Antibody Fv design against a Caudoviricetes virion structural protein

Target sequence: MSLAGAILISTTIVSGIYAGGSSETTTKMESIDSCWKAVGAIQDTTAANGTKVKVVRTQAGVVLEYEFDNKNIRREMSCVSM

Starting Fv: VH: QVQLQESGPGLVAPSQSLSITCTVSGFSLTSVFINWVRQPPGKGLEWLGMIGGSGYTDYNSALKSRLSISKDNSKSQVFLKMNSLHTDDTARYYCARIDGYFIDYWGQGTTVTVSS VL: DIVLTQSPASLSASVGETVTITCRASGNIGSNLAWYQQKQGKSPQLLVYYADDLADGVPSRFSGSGSGTQYSLKINSLQPDDFGSYYCQHDKVLTATFGGGTKLEIK

The two are predicted to dock like this:
């Protein structure tokens, strides 16, 4: 997968009425296509219980904004070719 | 003044290829997503595919083997190519912009007729 | 792939009536759904995004609602200018899908 590989970079920012935080993950993906399919799957999973999920397209990638358990969640995702 | 303008061949024979150019103004292609949508006469809208600011493309799965979308950022042009045309590909073809949250601008569309 | 099923395919109503058009998604779409109006011979125009947010300049007699897999567009107090076709659209990351459309005819 060397020439077609990709990295999914996901940064999750949590804020609300109590202490917020952030985390970042990177995941090696087989290709840029599989990376963007994974972003779509994350959108689907986030929406699965009827949660309203706003999708924001940016130059870098995709941001999901939603509320869960009285917290505001912002999940910033991008796919970077290896 | 955001504008999108499609330019295509008008009439094309079956089995040949279709090429349509979307020329944009008032914004940069590096910061938006451009979608291609078609509408056969008297019928509904069908999404064909898209190209993002980074150049990533995706396509309607039923048409993917026949479609190619590309762009030239410096010329402010997006290109749609469709191979192996059928008469059922007769439609009005649109390019449409997503900037941020929603599709906000459509071109006027260009009609392509596939006929002998 | 998400499939959108729009109903009814067509309807006729009189000026002043209230109509509702529906859009059902084959899976949860998180209210990532837009409604477009297309008048005869024109390009589509955005009416509603994120299921219930009105686009700029759209009269308040239009309203969207729904969540999960079930969505509706309601038009109160129909005006002559409201006839045409209406399409729902789901936007999943880098792909889009349109419903089959609803043709609204004013009697």
């Amino acid at each position: 997968m060397s020439l077609a590989g990709a990295i999914l970079i996901s940064t999750t920012i949590v804020s609300g009425i109590y202490a917020g935080g952030s985390s970042e993950t990177t995941t090696k993906m087989e290709s840029i296509d599989s990376c963007w399919k994974a972003v779509g799957a994350i959108q689907d999973t986030t929406a699965a219980n009827g949660t309203k999920v706003k999708v924001v397209r940016t130059q870098a990638g995709v941001v999901l904004e939603y509320e869960f358990d009285n917290k505001n969640i912002r999940r910033e995702m991008s796919c970077v070719s290896m | 003044q955001v504008q999108l303008q499609e330019s295509g061949p008008g009439l094309v024979a079956p089995s040949q290829s279709l090429s349509i150019t979307c020329t944009v103004s008032g914004f940069s292609l590096t910061s938006v997503f451009i979608n291609w949508v078609r509408q056969p006469p008297g019928k509904g809208l069908e999404w064909l595919g898209m190209i993002g600011g980074s150049g990533y493309t995706d396509y309607n799965s039923a048409l993917k083997s026949r479609l190619s979308i590309s762009k030239d950022n410096s010329k402010s042009q997006v290109f749609l190519k469709m191979n192996s045309l059928h008469t059922d590909d007769t439609a009005r073809y649109y390019c449409a912009r997503i900037d941020g949250y929603f599709i906000d601008y459509w071109g006027q569309g260009t009609t392509v007729t596939v006929s002998s | 792939d998400i499939v959108l099923t729009q109903s009814p395919a067509s309807l006729s109503a009189s000026v002043g009536e209230t109509v509702t058009i529906t859009c059902r998604a084959s899976g949860n779409i998180g209210s990532n759904l837009a409604w477009y109006q297309q008048k005869q011979g024109k390009s589509p125009q955005l009416l509603v995004y994120y299921a219930d947010d009105l686009a700029d300049g759209v009269p308040s007699r239009f309203s969207g609602s729904g969540s999960g897999t079930q969505y509706s567009l309601k038009i109160n107090s129909l005006q002559p200018d409201d006839f045409g076709s209406y399409y729902c659209q789901h936007d999943k990351v880098l792909t889009a899908t349109f419903g089959g459309g609803t043709k609204l005819e004013i009697k």

The target is a virion structural protein from an unclassified member of the Caudoviricetes, and the sequence may be one domain of it. The site combines a helical face running from target I32 to A48, a strand from K54 to R57, and the flanking loops. In the starting design, CDR-L3 lies against the helix, CDR-L1 and CDR-L2 meet the strand and the loop before it, and both chains contact target R57.

All structures and binding outcomes here are computed predictions, not measurements. Binder residues are marked VH or VL, and numbering is sequential along each chain instead of following an antibody scheme. Each mutant is made from, and compared with, the incumbent, the best design so far.

Mutant 1. VL V93W is predicted to be harmless but no better, and is not kept. The valine rests on target V39 and G40, with backbone hydrogen bonds to Q43 and R57. The tryptophan reaches target W36, G61 and V62 but gives up G40 and the R57 bond, while VH Y56 gains a hydrogen bond to target D33. Gains and losses appear to cancel.

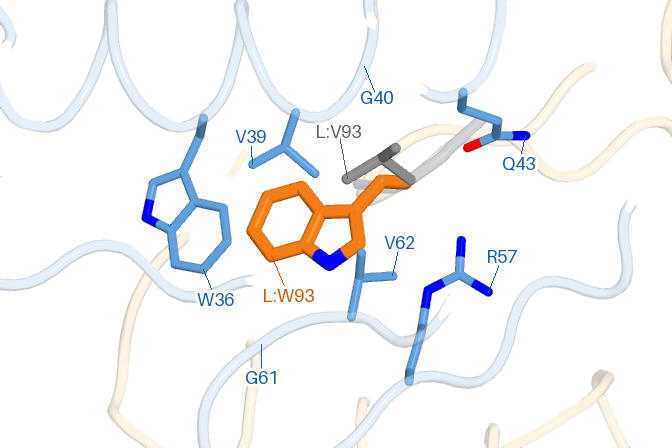
VL V93W, with the old side chain in gray, the new one in orange, and target residues including W36, V39 and V62 in blue. Only one of the repeated predictions is pictured each time, with dashes for its possible hydrogen bonds; the text follows the consensus of the predictions, so the two can differ.

Mutant 2. VL D91N leaves predicted binding about the same, so the incumbent stays. The aspartate forms a salt bridge with target R57. The neutral asparagine still lies against that arginine and adds a backbone hydrogen bond to target Q43. This bond and new contacts elsewhere, including VL N32 against target V55, may offset the lost charge pair.

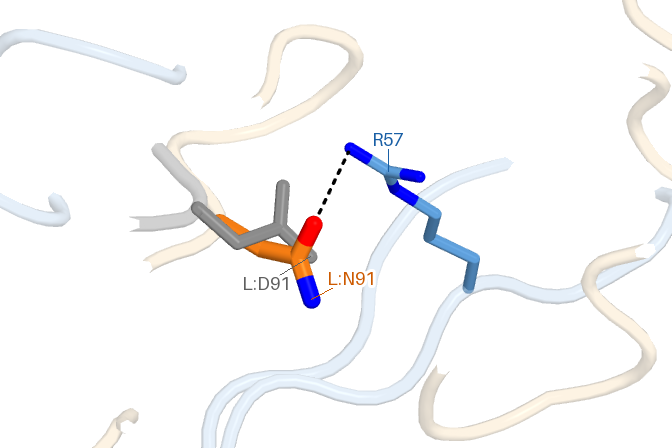
VL D91N beside target R57.

Mutant 3. VL G30Y + VL Y50F is predicted to impair binding and is dropped. In the incumbent, VL G30 makes a backbone-to-backbone hydrogen bond with target V53, and VL Y50 lies on target K54 while bonding to the backbone of V55. The mutant cannot be placed reliably on the target, so no new contacts are available to show which replacement is responsible.

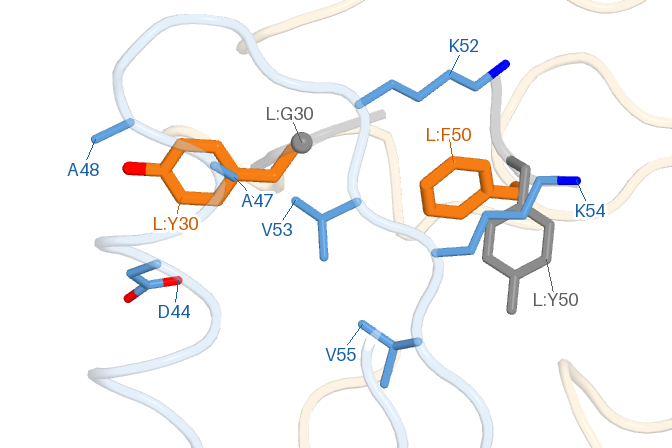
VL G30Y + VL Y50F, with target A47, A48 and K52 to V55 among the residues drawn.

Mutant 4. VH S54Q comes out ahead in the prediction and becomes the incumbent. The serine has no consistent contact with the target, whereas the longer glutamine just reaches the loop at target Q59 and A60. VH Y56 also gains a hydrogen bond to target D33, and VL N32 settles against target V55. With so light a direct contact, the benefit may be partly indirect.

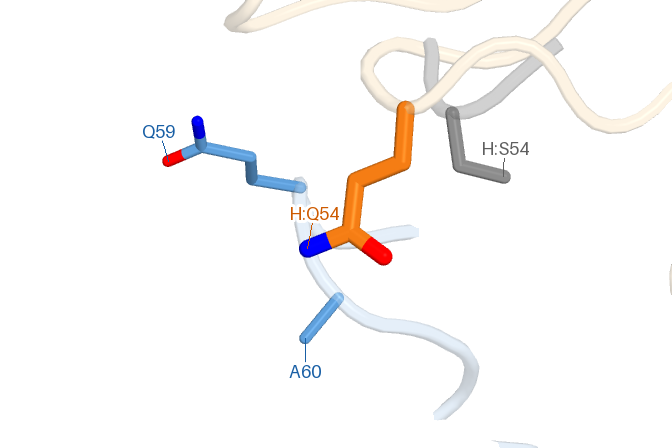
VH S54Q near target Q59 and A60.

Mutant 5. With VH Q54M + VL G30S, the modelled interface deteriorates, and neither is kept. The methionine sits more firmly on target Q59 than the glutamine does. The serine loses the glycine's backbone bond to target V53 and only grazes A47 and T51 to V53. VL V93 also loses its backbone bonds to target Q43 and R57. A shift of the light chain could explain this, but the two replacements cannot be judged separately.

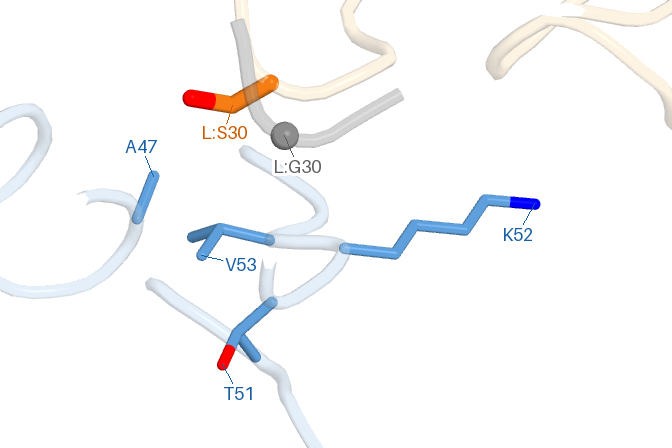
VL G30S with target A47, T51, K52 and V53.

Mutant 6. VL G30D + VL V93F is expected to reduce affinity sharply and is discarded. It alters both the glycine that bonds to target V53 and the valine that rests on target W36, V39 and G40. The prediction finds no dependable arrangement for the complex, so contacts cannot explain the loss. Every mutant so far that replaces VL G30 falls behind, though always with a second replacement present.

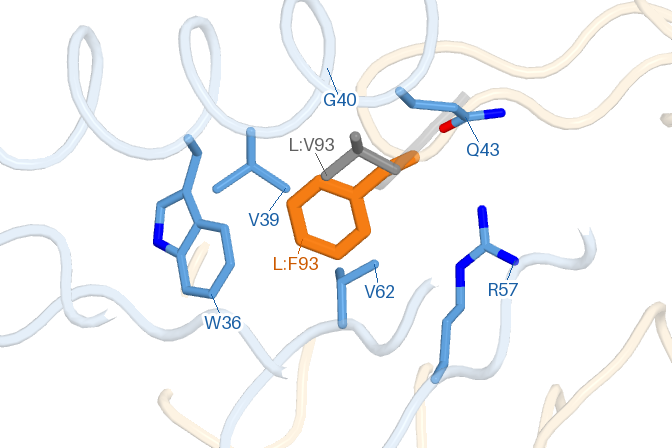
VL V93F among target W36, V39, G40, Q43, R57 and V62.

Mutant 7. VH F33W is predicted to improve binding and is carried forward. The phenylalanine contacts only target R57. The tryptophan keeps that contact, extends to target W36 and G61, and hydrogen bonds to the backbone of T58. Indole offers a broader face and an NH donor that phenylalanine lacks, which probably suits this junction of helix and loop. VL N28 and VL N32 gain bonds to the target backbone, although VH Y56 loses target I32 and D33.

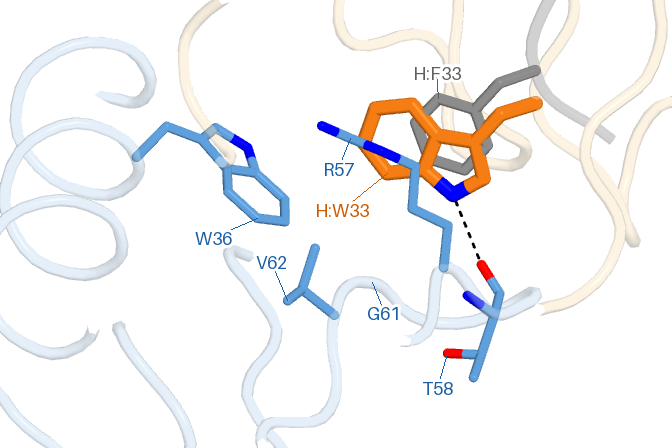
VH F33W with target W36, R57, T58, G61 and V62.

Mutant 8. VL D91F comes out behind in the prediction, and the aspartate stays. The ring lies against target R57 in place of the salt bridge. VH W33 loses target W36 and G61 while gaining V62, and VH M50 loses target R57. Since asparagine is tolerated here in an earlier incumbent, bulk or lost polarity is a likelier cause than lost charge alone.

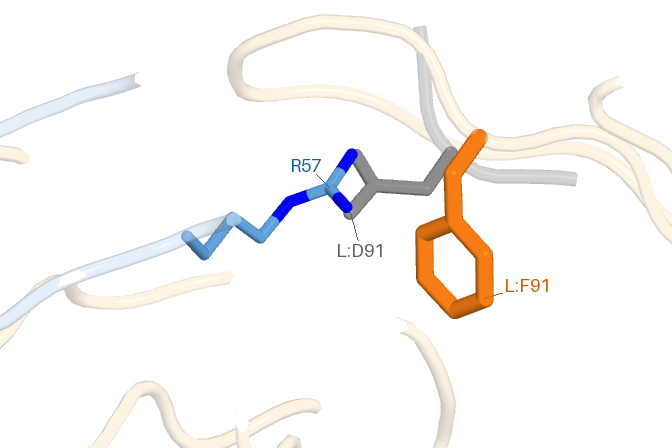
VL D91F beside target R57.

Mutant 9. VH G53S + VH D58F is predicted to be helpful, and both replacements enter the incumbent. The glycine only brushes target Q59, whereas the serine rests against it and hydrogen bonds to the backbone of T58 and Q59. The aspartate has no stable partner, whereas the phenylalanine meets target W36. A small donor suits exposed loop backbone and an aromatic ring suits tryptophan, so either or both could supply the gain.

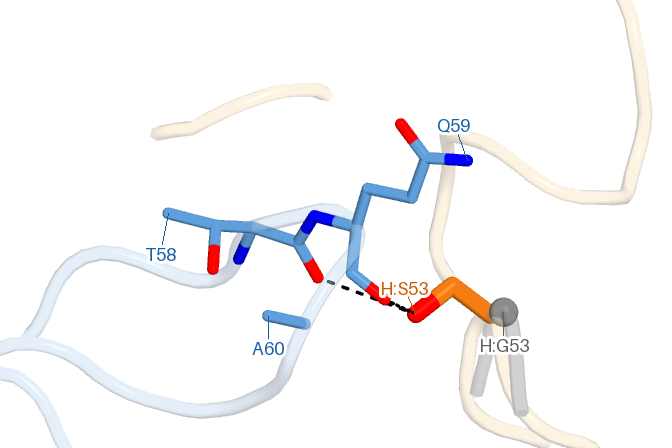
VH G53S next to target T58, Q59 and A60.

Mutant 10. VL L94F is predicted to be harmful and is not kept. The leucine lies on target W36 and K37, while the phenylalanine leaves W36 for K37 and G40. VL K92 gains a backbone bond to target R57, but VL N32 loses its bonds to the backbone of target V53 and V55. The larger ring may change how the light chain sits across helix and strand.

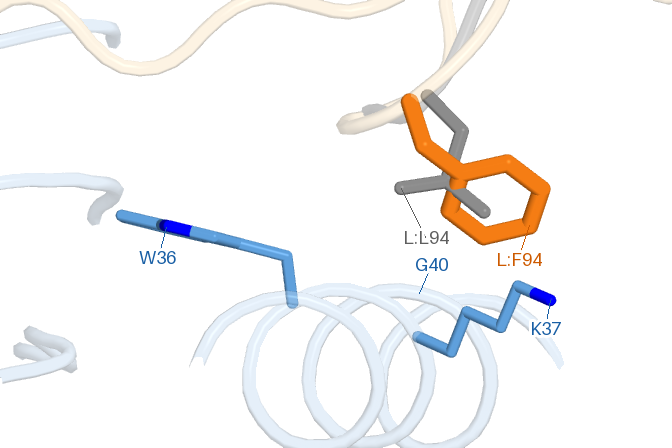
VL L94F with target W36, K37 and G40.

Mutant 11. VL Y50F comes out level in the prediction, leaving the incumbent in place. Removing the hydroxyl removes the bond to the backbone of target V55, but the ring stays on K54 and meets V53. VH Y101 gains contacts with target K54, V56 and E65, which may compensate. The hydroxyl looks dispensable, pointing toward VL G30Y as the problem in mutant 3, although the incumbent has since changed.

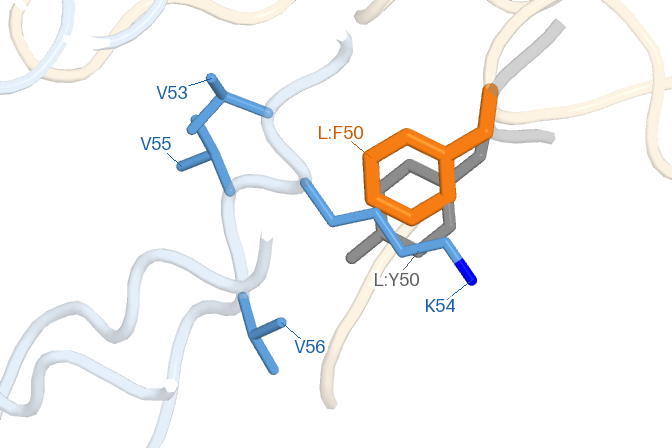
VL Y50F alongside target V53 to V56.

Mutant 12. VL S31Y makes little difference to predicted binding and is not adopted. Both serine and tyrosine lie against target K52. VL N28, VL G30 and VL N32 lose hydrogen bonds to the target backbone at A47 and V53, while VH Y101 gains the same contacts as in mutant 11. The interface seems to trade one set of contacts for another.

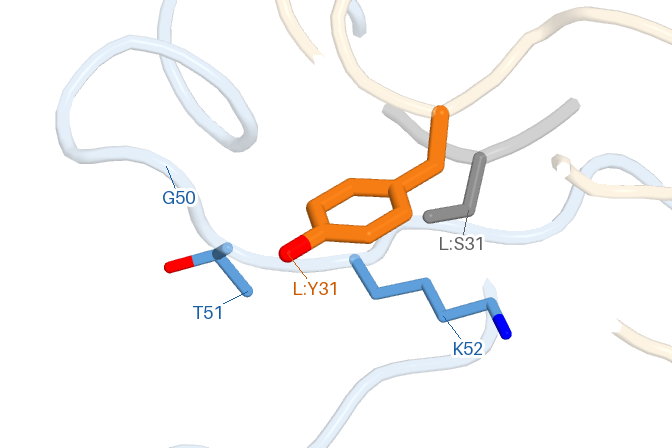
VL S31Y near target G50, T51 and K52.

Mutant 13. VL V93I is expected to leave affinity about where it is, and the valine stays. The isoleucine keeps target W36, V39, Q43, V55 and V62, along with the backbone bond to R57, and loses only G40. This largely hydrophobic patch apparently accepts an extra carbon without rewarding it.

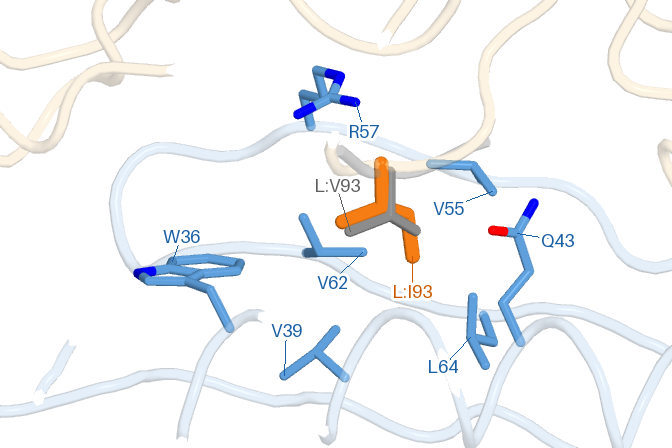
VL V93I among target residues including W36, V39, V55 and V62.

Mutant 14. With VL S31Y + VL V93I, the modelled interface holds about steady, so the incumbent is unchanged. The tyrosine stays on target K52, with the same CDR-L1 losses and VH Y101 gains as in mutant 12. The isoleucine sits as in mutant 13, though its backbone bond moves from target R57 to Q43. Two individually neutral replacements remain neutral together.

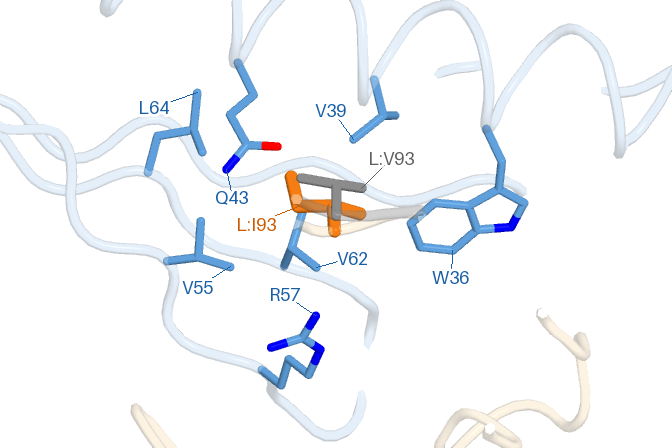
VL V93I in the double mutant, with target residues including W36, Q43 and R57.

Mutant 15. VL S31Y + VL L94F falls far behind in the prediction and is discarded. The tyrosine keeps target K52, and the phenylalanine keeps target W36 but exchanges K37 for G40. VH Q54, VL N28 and VL G30 lose bonds to the target backbone, and gains such as a salt bridge from VL D53 to target K52 do not compensate. The drop exceeds that of VL L94F alone, suggesting that a loosened CDR-L1 matters more when CDR-L3 is also disturbed.

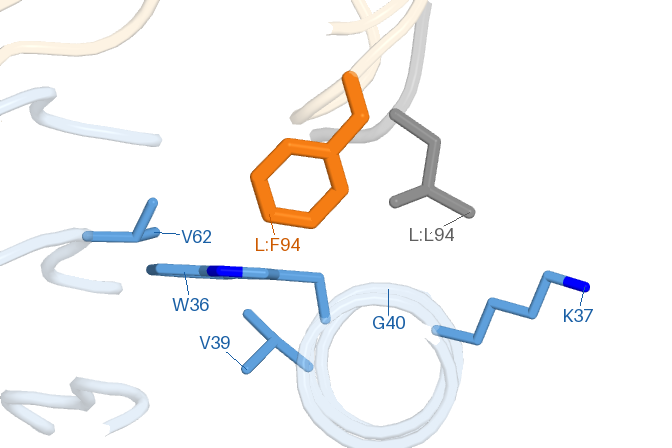
VL L94F in the double mutant, with target W36, K37, V39, G40 and V62.

Mutant 16. VH G100R is predicted to be harmless, without a gain, and is not kept. The backbone-to-backbone bond with target R57 survives. The new side chain lies on target V56 but brings its positive charge close to target R74, so repulsion may cancel the added packing.

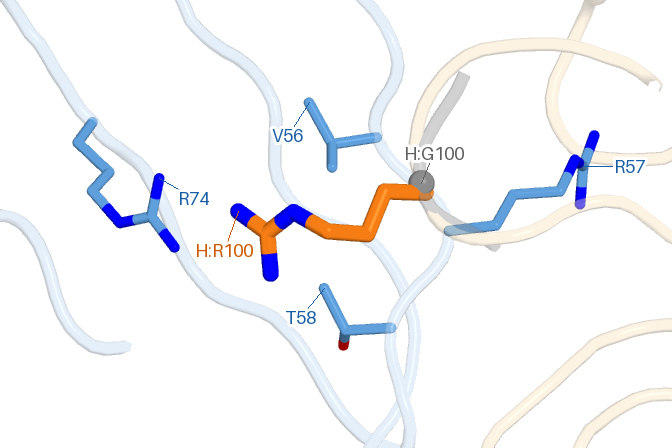
VH G100R with target V56, R57, T58 and R74.

Mutant 17. VL L94V is expected to reduce affinity, and the leucine stays. The shorter valine keeps target W36 but no longer reaches K37, and neighbouring VL V93 loses target G40. With phenylalanine also behind, leucine's length and shape seem the best match for this part of the helix among those tried.

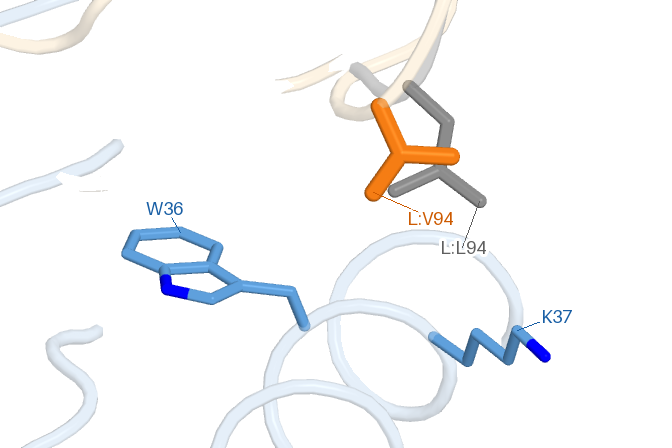
VL L94V beside target W36 and K37.

The best design overall is mutant 9, which carries VH F33W + VH G53S + VH S54Q + VH D58F and an unchanged VL. It comes out far ahead of the starting design in the prediction, and its interface is modelled with confidence.

Final Fv: VH: QVQLQESGPGLVAPSQSLSITCTVSGFSLTSVWINWVRQPPGKGLEWLGMIGSQGYTFYNSALKSRLSISKDNSKSQVFLKMNSLHTDDTARYYCARIDGYFIDYWGQGTTVTVSS VL: DIVLTQSPASLSASVGETVTITCRASGNIGSNLAWYQQKQGKSPQLLVYYADDLADGVPSRFSGSGSGTQYSLKINSLQPDDFGSYYCQHDKVLTATFGGGTKLEIK

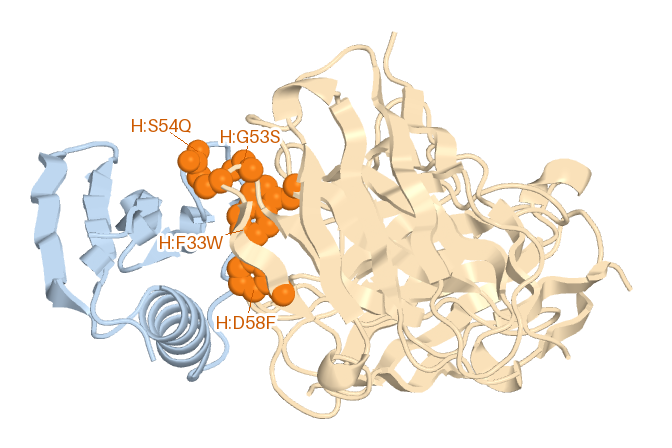
The whole final complex, with the target in pale blue, the binder in pale orange and the side chains that differ from the start as orange spheres.

The predictions favor a binder that surrounds target W36 and R57 and hydrogen bonds to the target backbone from V53 to Q59. Tryptophan at VH 33 does both. VH M50, VH I98 and VL D91 complete the surroundings of target R57, while VH Y56, VH F58, VL V93 and VL L94 cover target W36. In CDR-H2, the favored pattern is glutamine at VH 54 and serine at VH 53 facing the loop, with phenylalanine at VH 58 facing the helix, the last two supported only as a pair. VH G100, VL G30, VL N32 and VL Y50 bond along the target backbone, and salt bridges join VL K92 to target D44 and VL D53 to target K54.

On the light chain, the predictions favor keeping leucine at VL 94, a small polar or acidic residue at VL 91, and probably glycine at VL 30, which is never replaced alone. Valine suffices at VL 93, the hydroxyl at VL 50 is optional, and neither tyrosine at VL 31 nor arginine at VH 100 brings a predicted gain. The replacements to avoid are phenylalanine at VL 91, valine or phenylalanine at VL 94, and especially the pairs VL G30D + VL V93F and VL S31Y + VL L94F.